Designing a minibinder against an OBG-type G domain

The binder covers an exposed strand edge on the OBG-type G domain-containing protein from the Microgenomates group, along with the helices on either side. Its first strand pairs with that edge. Its long helix lies against the target's C-terminal helix, while its other strands face a helix across the sheet. All structures and binding effects here are model predictions, and experiments might show something different.

Target sequence: MPHVEKTEILIHCIDAAAENPKKIYETVRNEFKQFNPLLLNKLEIILITKTDLVSEKKLKEIIPILKKIKKEVLTYSLYNQESIAVLKQKIKDSLKAKA

Starting binder: QSNSIIVAIEGPNKKELKAEAKFISELMIEIAEDLENESASYSLRARKVPSSDDNGFLMIIEFSFEEREDDDDDDPLALKDAYESIIEEIEQ

The predicted pose of the binder on its target:
Amino acid sequence: MPHVEKTEILIHCIDAAAENPKKIYETVRNEFKQFNPLLLNKLEIILITKTDLVSEKKLKEIIPILKKIKKEVLTYSLYNQESIAVLKQKIKDSLKAKA
Amino acid sequence: QSNSIIVAIEGPNKKELKAEAKFISELMIEIAEDLENESASYSLRARKVPSSDDNGFLMIIEFSFEEREDDDDDDPLALKDAYESIIEEIEQ
């Protein structure tokens, strides 16, 4: 019988309007640690949400801050179907890559 | 065995958490359909945690993409059926 491995992927949603996105990220990481500390070592995607509600200037400010964490950073908006499709495909690829 | 996607959503109030949770749940349903995975299920945890304004809410949702060999008896909720349960728990 082949070995079956469990894959866990973390999606960390951060509102594009956040004034202190790094603090929010760290707060949620601490909650992951308390929930299940093994999660801290899993594949993590930072998802910047509600990007349609902020200016492009705000996006250009928040994205580099979060990319310094050295995790995958994606954006989405309900009014941008391409962003939704990219997110969907990334999740599907991540689930398949562990097979 | 199973693949899990664990989603953490932080927001200042339950209404915004509900909107994000609804979107994420709908996306997971679409992914399960695309993968032809009828055994996908969920579990939900929500708790109040400090945020940038100290009144934020954190919701943690786990979506399991389990490979099962039959539709047996403990009938795990399909994500389609679980969607309404997630919305109801947020509204409480």
């Amino acid at each position: 019988m082949p070995h079956v491995e469990k894959t866990e992927i973390l999606i960390h949603c951060i509102d594009a309007a956040a004034e202190n996105p790094k603090k929010i990220y760290e707060t949620v990481r601490n909650e992951f640690k308390q929930f299940n500390p093994l999660l801290l070592n899993k594949l993590e995607i930072i998802l910047i949400t509600k990007t349609d509600l902020v200016s492009e200037k705000k996006l250009k400010e928040i994205i580099p801050i979060l990319k310094k964490i050295k995790k995958e950073v994606l954006t989405y908006s309900l009014y941008n179907q391409e962003s939704i499709a990219v997110l969907k495909q990334k999740i599907k690829d991540s689930l398949k890559a562990k097979a | 065995q199973s693949n899990s996607i664990i989603v953490a959503i932080e927001g200042p109030n339950k209404k915004e958490l509900k909107a994000e949770a609804k979107f994420i749940s709908e996306l997971m349903i679409e992914i399960a359909e695309d993968l032809e995975n009828e055994s996908a299920s969920y579990s939900l945890r929500a708790r109040k945690v400090p945020s940038s304004d100290d009144n934020g809410f954190l919701m943690i949702i786990e979506f399991s993409f389990e490979e099962r060999e039959d539709d047996d008896d403990d009938d795990p909720l399909a994500l389609k059926d679980a969607y309404e349960s997630i919305i109801e728990e947020i509204e409480q």

Every mutation is in the binder, and each design is compared with the working design, the best one so far.

1. E10K, L27Y and S52D come together. Binder Glu10 only grazes the target, Leu27 rests on target Leu87 and Lys88, and Ser52 makes no lasting contact. Predicted affinity holds level, so the starting binder remains the working design. Lys10 reaches target Val28, Tyr27 adds packing and a backbone hydrogen bond at target Ile84, and Asp52 stays free. Binder Val7, Phe23 and Ile31 each give up some packing, which may cancel the gains.

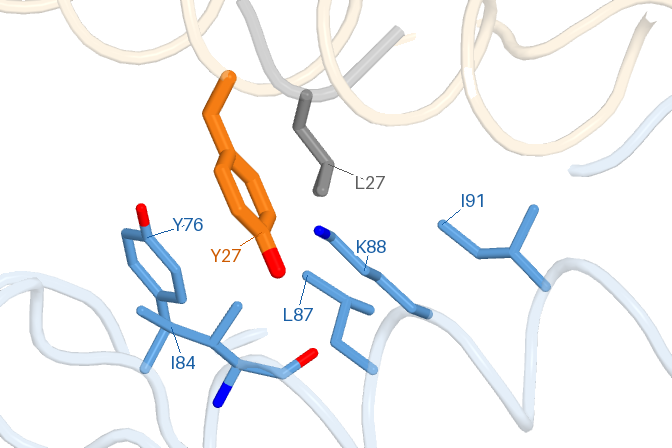
L27Y near target Ile84, Leu87 and Lys88, with the old side chain gray, the new one orange and target residues blue. In every panel, a dashed line is a polar contact in that particular model; the text counts only contacts that most of the models share.

2. I60W enlarges a third-strand residue that packs against target Phe35. This variant is predicted to bind about the same, and is set aside. Trp60 spreads across target Glu31, Phe32 and Phe35, so there is room for a large ring, but touching more surface brings no evident reward.

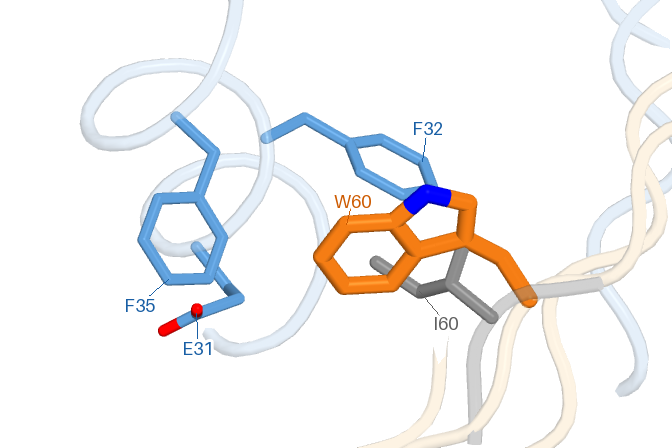
I60W beside target Glu31, Phe32 and Phe35.

3. Next are S4M, A8V and V49N. Binder Ser4 pairs through its backbone with target Thr7 and Ile9, Ala8 pairs with Ile11 and Cys13 while touching Phe32, and Val49 brushes target Glu31. The computed effect on binding is neutral, and none is kept. Met4 packs on target Glu8 but loses the Thr7 pairing, Val8 adds target Leu10, and Asn49 remains marginal. Extra packing may be offset by the shorter strand pairing.

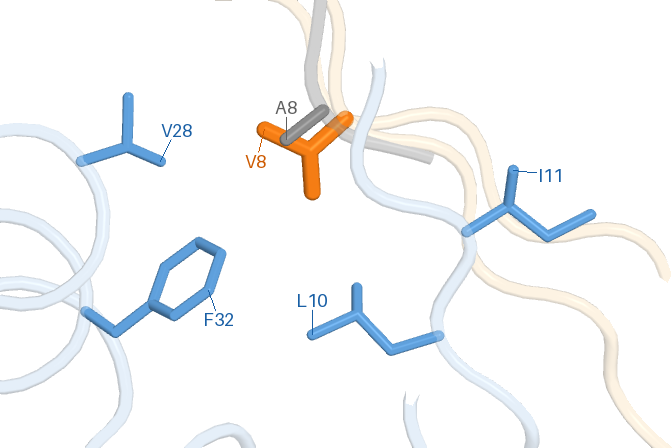
A8V among target Leu10, Ile11, Val28 and Phe32.

4. D34E lengthens a helix residue that forms salt bridges with target Lys88 and Lys92. With this change, modelled binding is essentially untouched, and Asp34 stays. Glu34 keeps both bridges, though not the packing on Lys92. The flexible lysines can probably meet a carboxylate at either length.

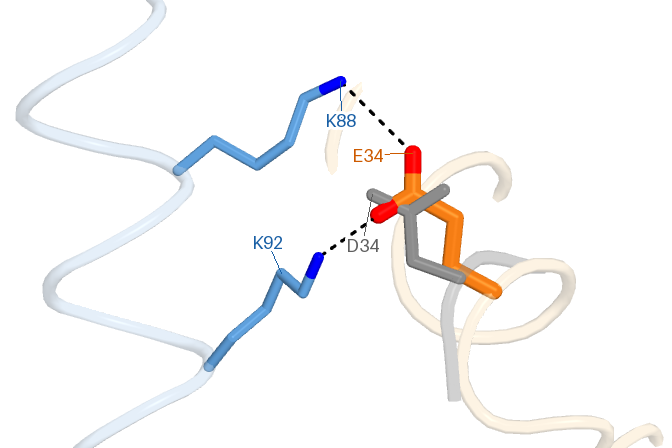
D34E with target Lys88 and Lys92.

5. V7I adds a methyl group to a first-strand residue lying on target Ile11. Under V7I the interface is expected to be neither stronger nor weaker, so Val7 stays. Ile7 packs on the same partner, and both side chains are beta-branched and comfortable in a strand, which may explain the indifference.

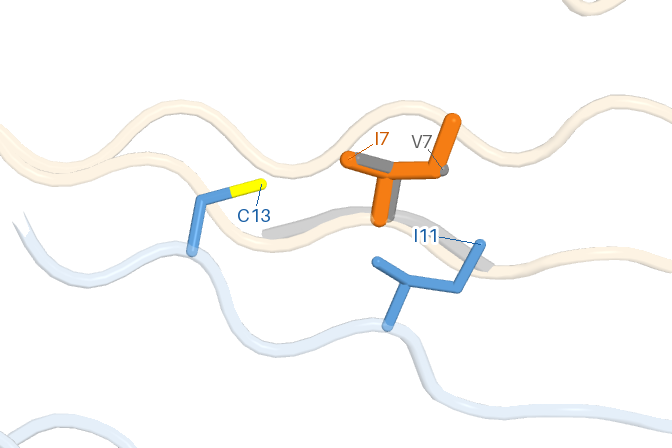
V7I next to target Ile11 and Cys13.

6. This design combines I5V, F23L and E30Q. Binder Ile5 touches target Ile11, Ile91 and Leu95, Phe23 covers target Tyr76, Leu78 and Ile84, and Glu30 bridges to target Lys88. Predicted affinity is retained, and the working design stands. Val5 loses Ile91, Leu23 keeps only Leu78, and neutral Gln30 hardly reaches Lys88. The lost contacts appear dispensable here, perhaps because neighbours such as binder Asp34 engage the same surface.

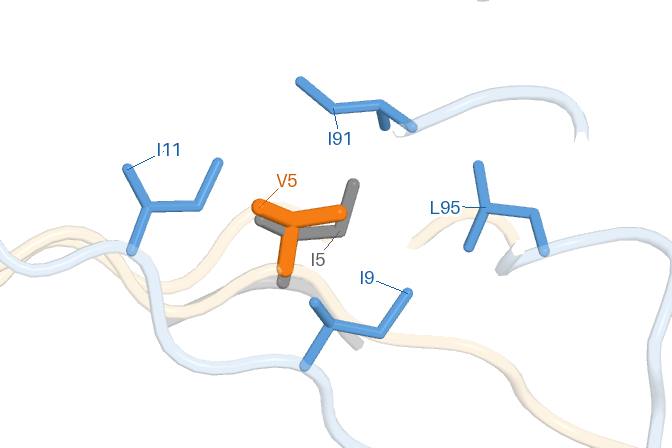
I5V with target Ile9, Ile11, Ile91 and Leu95.

7. R47Q removes the charge from a second-strand residue that forms a salt bridge with target Glu31. The variant binds about as well in the prediction, and is not kept. Gln47 merely skims target Phe35. Surface salt bridges often gain little over leaving both charges in water, and that may be the case here.

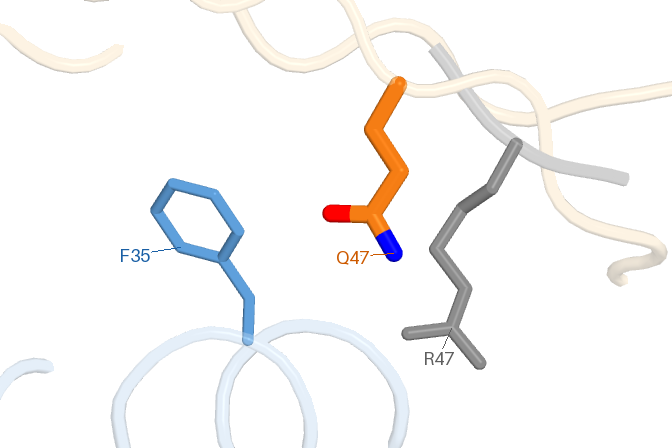
R47Q near target Phe35, with the old binder laid onto the new pose.

8. S4A takes the hydroxyl off the residue whose backbone pairs with target Thr7 and Ile9. The predicted effect on binding is favorable, and this becomes the working design. Ala4 preserves both pairings, while binder Glu62 gains a salt bridge to target Lys6 and binder Asn3 and Ile31 shed some packing. The contacts offer no clear explanation. A small nonpolar side chain may simply let this end of the strand settle better.

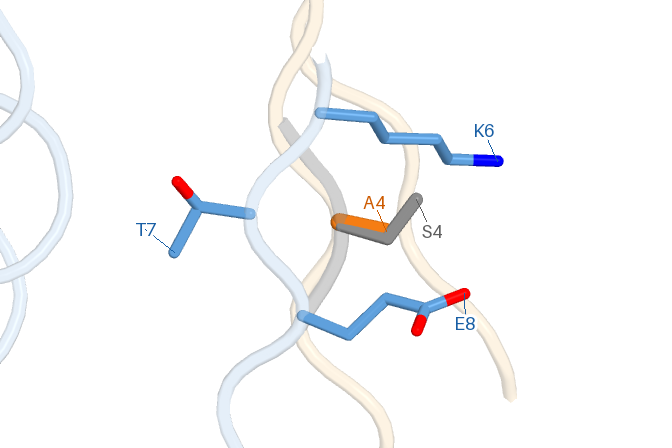
S4A alongside target Lys6, Thr7 and Glu8.

9. P50Y replaces a second-strand proline that has no stable contact with the target. With this mutation, modelled binding improves, and it is carried forward with S4A. Tyr50 hydrogen-bonds to target Glu31 and packs on Phe35, and a few contacts shift elsewhere. Tyrosine seems well matched to a helix face that offers a carboxylate beside an aromatic ring. Removing proline also restores a backbone NH, which could help the binder's strand.

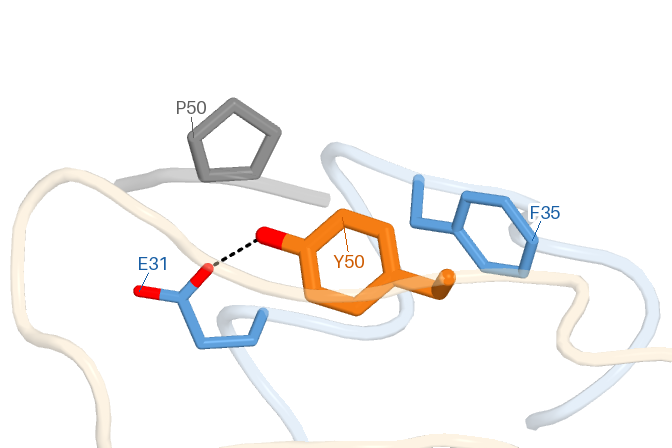
P50Y with target Glu31 and Phe35, the old binder superimposed on the new pose.

10. L27M, I31L and F65H are made together. Binder Leu27 sits on target Leu87 and Lys88, Ile31 on Lys88, Ile91 and Lys92, and Phe65 on Leu95. Under these mutations the predicted interface becomes far weaker, and they are discarded. Met27 trades Lys88 for target Tyr76, Leu31 loses Lys92, and His65 no longer holds Leu95. Binder Asn3 also loses its hydrogen bond to the Leu95 backbone, and binder Glu20 comes close to the like charge of target Asp15. Putting polar histidine into a hydrophobic cluster is a plausible cause, but no mutation is tested alone.

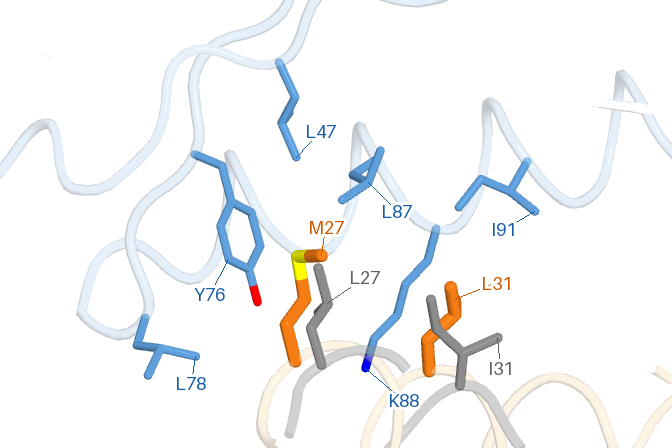
I31L and L27M near target Tyr76, Leu87, Lys88 and Ile91, with the old binder overlaid on the new pose.

11. Here the mutations are I5V, L27V and E38N. Binder Ile5 now contacts target Ile9, Ile11, Ile91 and Leu95, Leu27 lies on Leu87 and Lys88, and Glu38 bridges to Lys92 and Lys96. Computed affinity stays level, leaving the working design as it is. Val5 keeps only Ile9 and Ile11, Val27 makes just glancing contact, and Asn38 lets go. Binder Met28 picks up target Ile91, which may partly compensate. Losing much of the packing at position 27 is evidently tolerable in this combination.

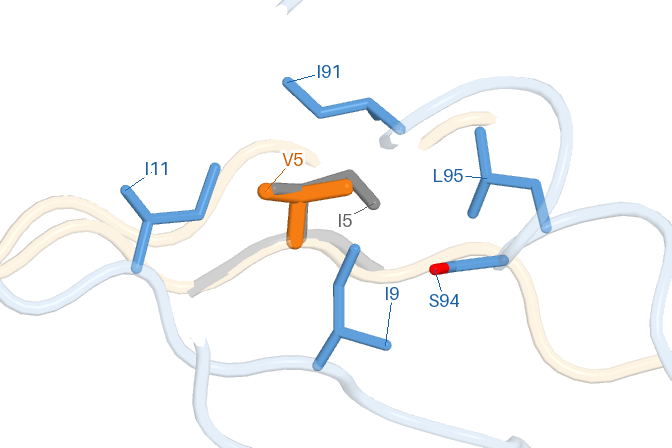
I5V with target Ile9, Ile11, Ile91 and Leu95.

12. N3W, A4E and I6L all fall in the first strand. Binder Asn3 packs on target Leu95 and hydrogen-bonds to its backbone, Ala4 touches target Glu8, and Ile6 pairs with Ile9 and Ile11 while packing on Glu8, Leu10 and Leu39. This variant is expected to bind much as before, and is dropped. Trp3 keeps the Leu95 contacts, Glu4 lies against target Lys6, and Leu6 retains the pairing but packs only on Leu39. The surviving backbone hydrogen bonds probably explain the tolerance.

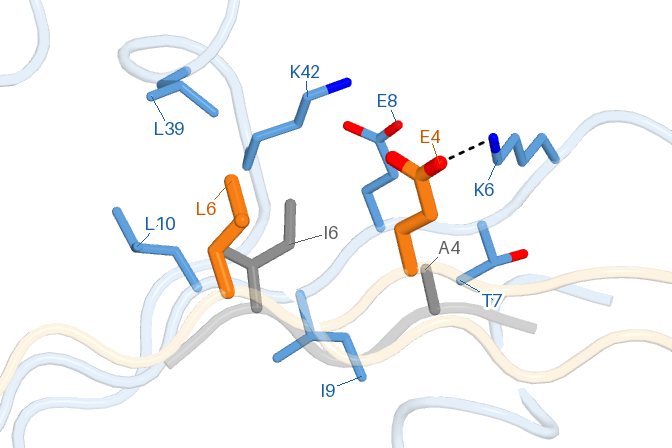
I6L and A4E near target Lys6, Glu8, Leu10 and Leu39.

13. F23N, I24Y and V49I come next. Binder Phe23 at this stage touches only target Leu78, Ile24 has no persistent contact, and Val49 packs on target Phe35. The computed effect on binding is favorable, and all three join the working design. Tyr24 reaches target Cys13, Leu47 and Tyr76, Asn23 still touches Leu78, and Ile49 barely meets Phe35. Binder Glu20 gains a salt bridge to target Lys50, Met28 packs on target Ile91, and Ile60 leaves target Phe35. A ring filling unused hydrophobic surface at position 24 is the likeliest explanation, although the credit belongs to the set.

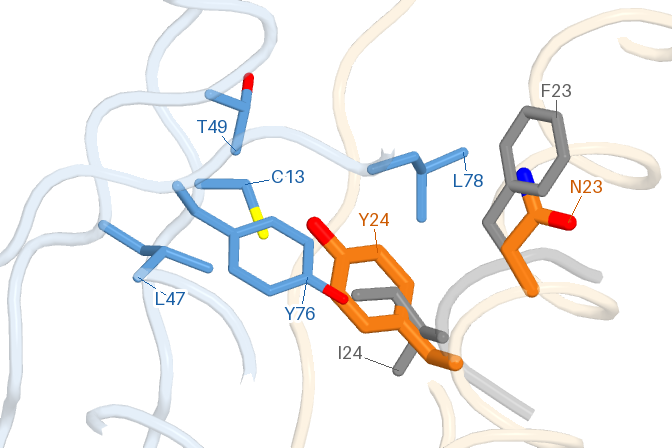
I24Y and F23N with target Cys13, Leu47, Tyr76 and Leu78.

14. A40L enlarges a loop residue that stays clear of the target. With this change, predicted binding is about where it was, so Ala40 remains. Leu40 packs on target Lys96, and binder Asn3 exchanges its hydrogen bond to target Leu95 for one to Thr7. A contact with a mobile lysine at the rim probably buries too little to matter.

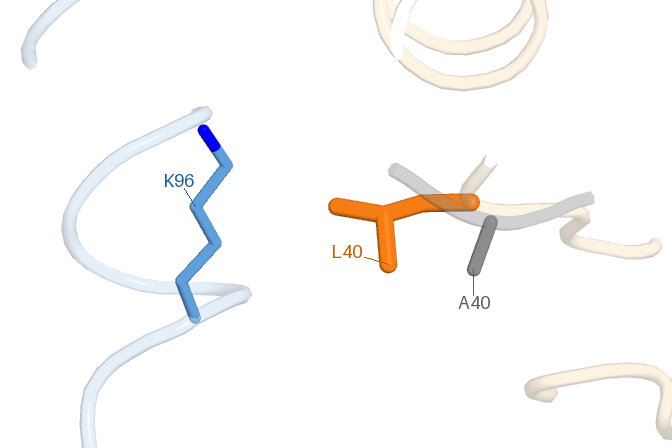
A40L beside target Lys96.

15. This design carries I31V, E36K and I60L. Binder Ile31 packs on target Lys88, Ile91 and Lys92, Glu36 makes no steady contact, and Ile60 now rests on target Phe32. The modelled interface is neither stronger nor weaker, and none is adopted. Val31 loses Lys92, Lys36 stays unengaged, and Leu60 keeps Phe32. Since Leu31 also lost Lys92 in design 10, that loss alone is unlikely to explain the earlier drop.

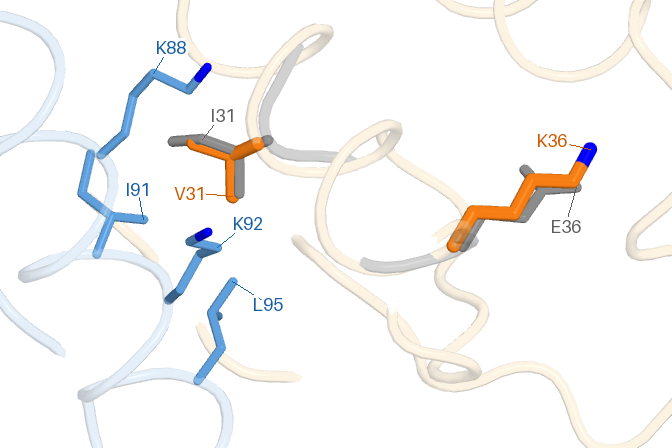
I31V and E36K with target Lys88, Ile91, Lys92 and Leu95.

16. I60L now appears alone, replacing the isoleucine that contacts target Phe32. Predicted affinity is maintained, and Ile60 stays. Leu60 packs on the same ring, while binder Ile6 slips off target Leu39. Taken with the tryptophan of design 2, this suggests that position 60 accepts hydrophobic side chains of quite different shapes.

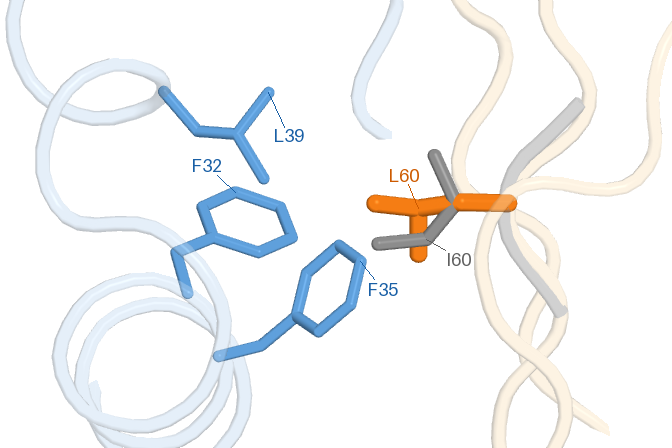
I60L near target Phe32, Phe35 and Leu39.

17. I5Y puts a ring where isoleucine contacts target Ile9, Ile11, Ile91 and Leu95. The variant is predicted to bind about equally well, and is not taken forward. Tyr5 gives up Ile11 but keeps the others and hydrogen-bonds to target Ser94, while binder Asn3 loses its bond to the Leu95 backbone. It looks like an even trade.

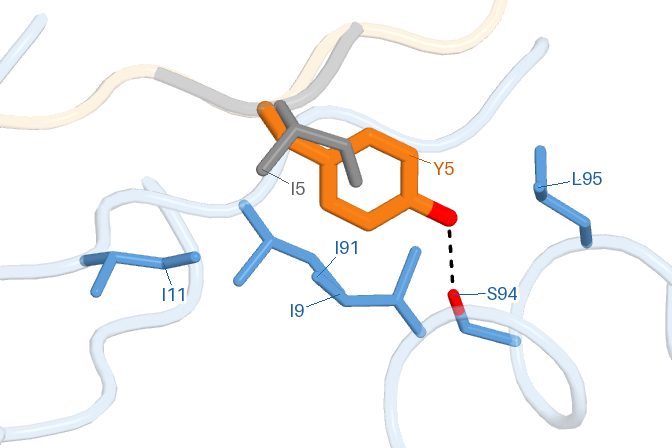
I5Y among target Ile9, Ile11, Ile91, Ser94 and Leu95.

The best overall is design 13, which carries S4A, F23N, I24Y, V49I and P50Y. It is predicted to bind far better than the starting binder, and its interface is modelled with confidence.

Final binder: QSNAIIVAIEGPNKKELKAEAKNYSELMIEIAEDLENESASYSLRARKIYSSDDNGFLMIIEFSFEEREDDDDDDPLALKDAYESIIEEIEQ

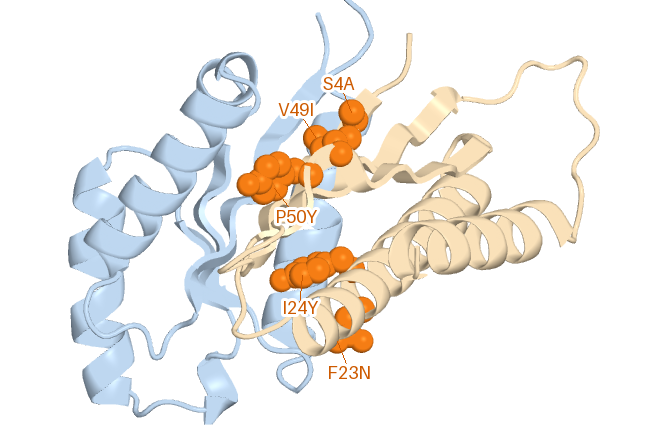
The whole final complex, with the target pale blue, the binder pale orange and side chains that differ from the start as orange spheres.

The predictions favor a binder whose positions 4, 6 and 8 pair through the backbone with the target strand from Thr7 to Cys13. Alanine is preferred to serine at 4, and larger residues there, tried only in combination, bring no gain. Binder positions 5, 27, 28, 31 and 65 supply hydrophobic packing against the target's C-terminal helix around Leu87, Ile91 and Leu95, with some latitude in size at 5, 27 and 31. Across the sheet, hydrophobic residues at 58 and 60 cover target Val28 and Phe32.

The predictions also favor tyrosines that reach new partners: at 50 against target Glu31 and Phe35, and, as part of a set with Asn23 and Ile49, at 24 against target Cys13, Leu47 and Tyr76. Acidic residues at 20, 30, 34 and 38 complement the target's lysines, though those at 30 and 38 appear expendable. Added bulk at 5, 40 or 60 earns no predicted benefit. The change to avoid is L27M, I31L and F65H together, and keeping phenylalanine against target Leu95 is the cautious choice.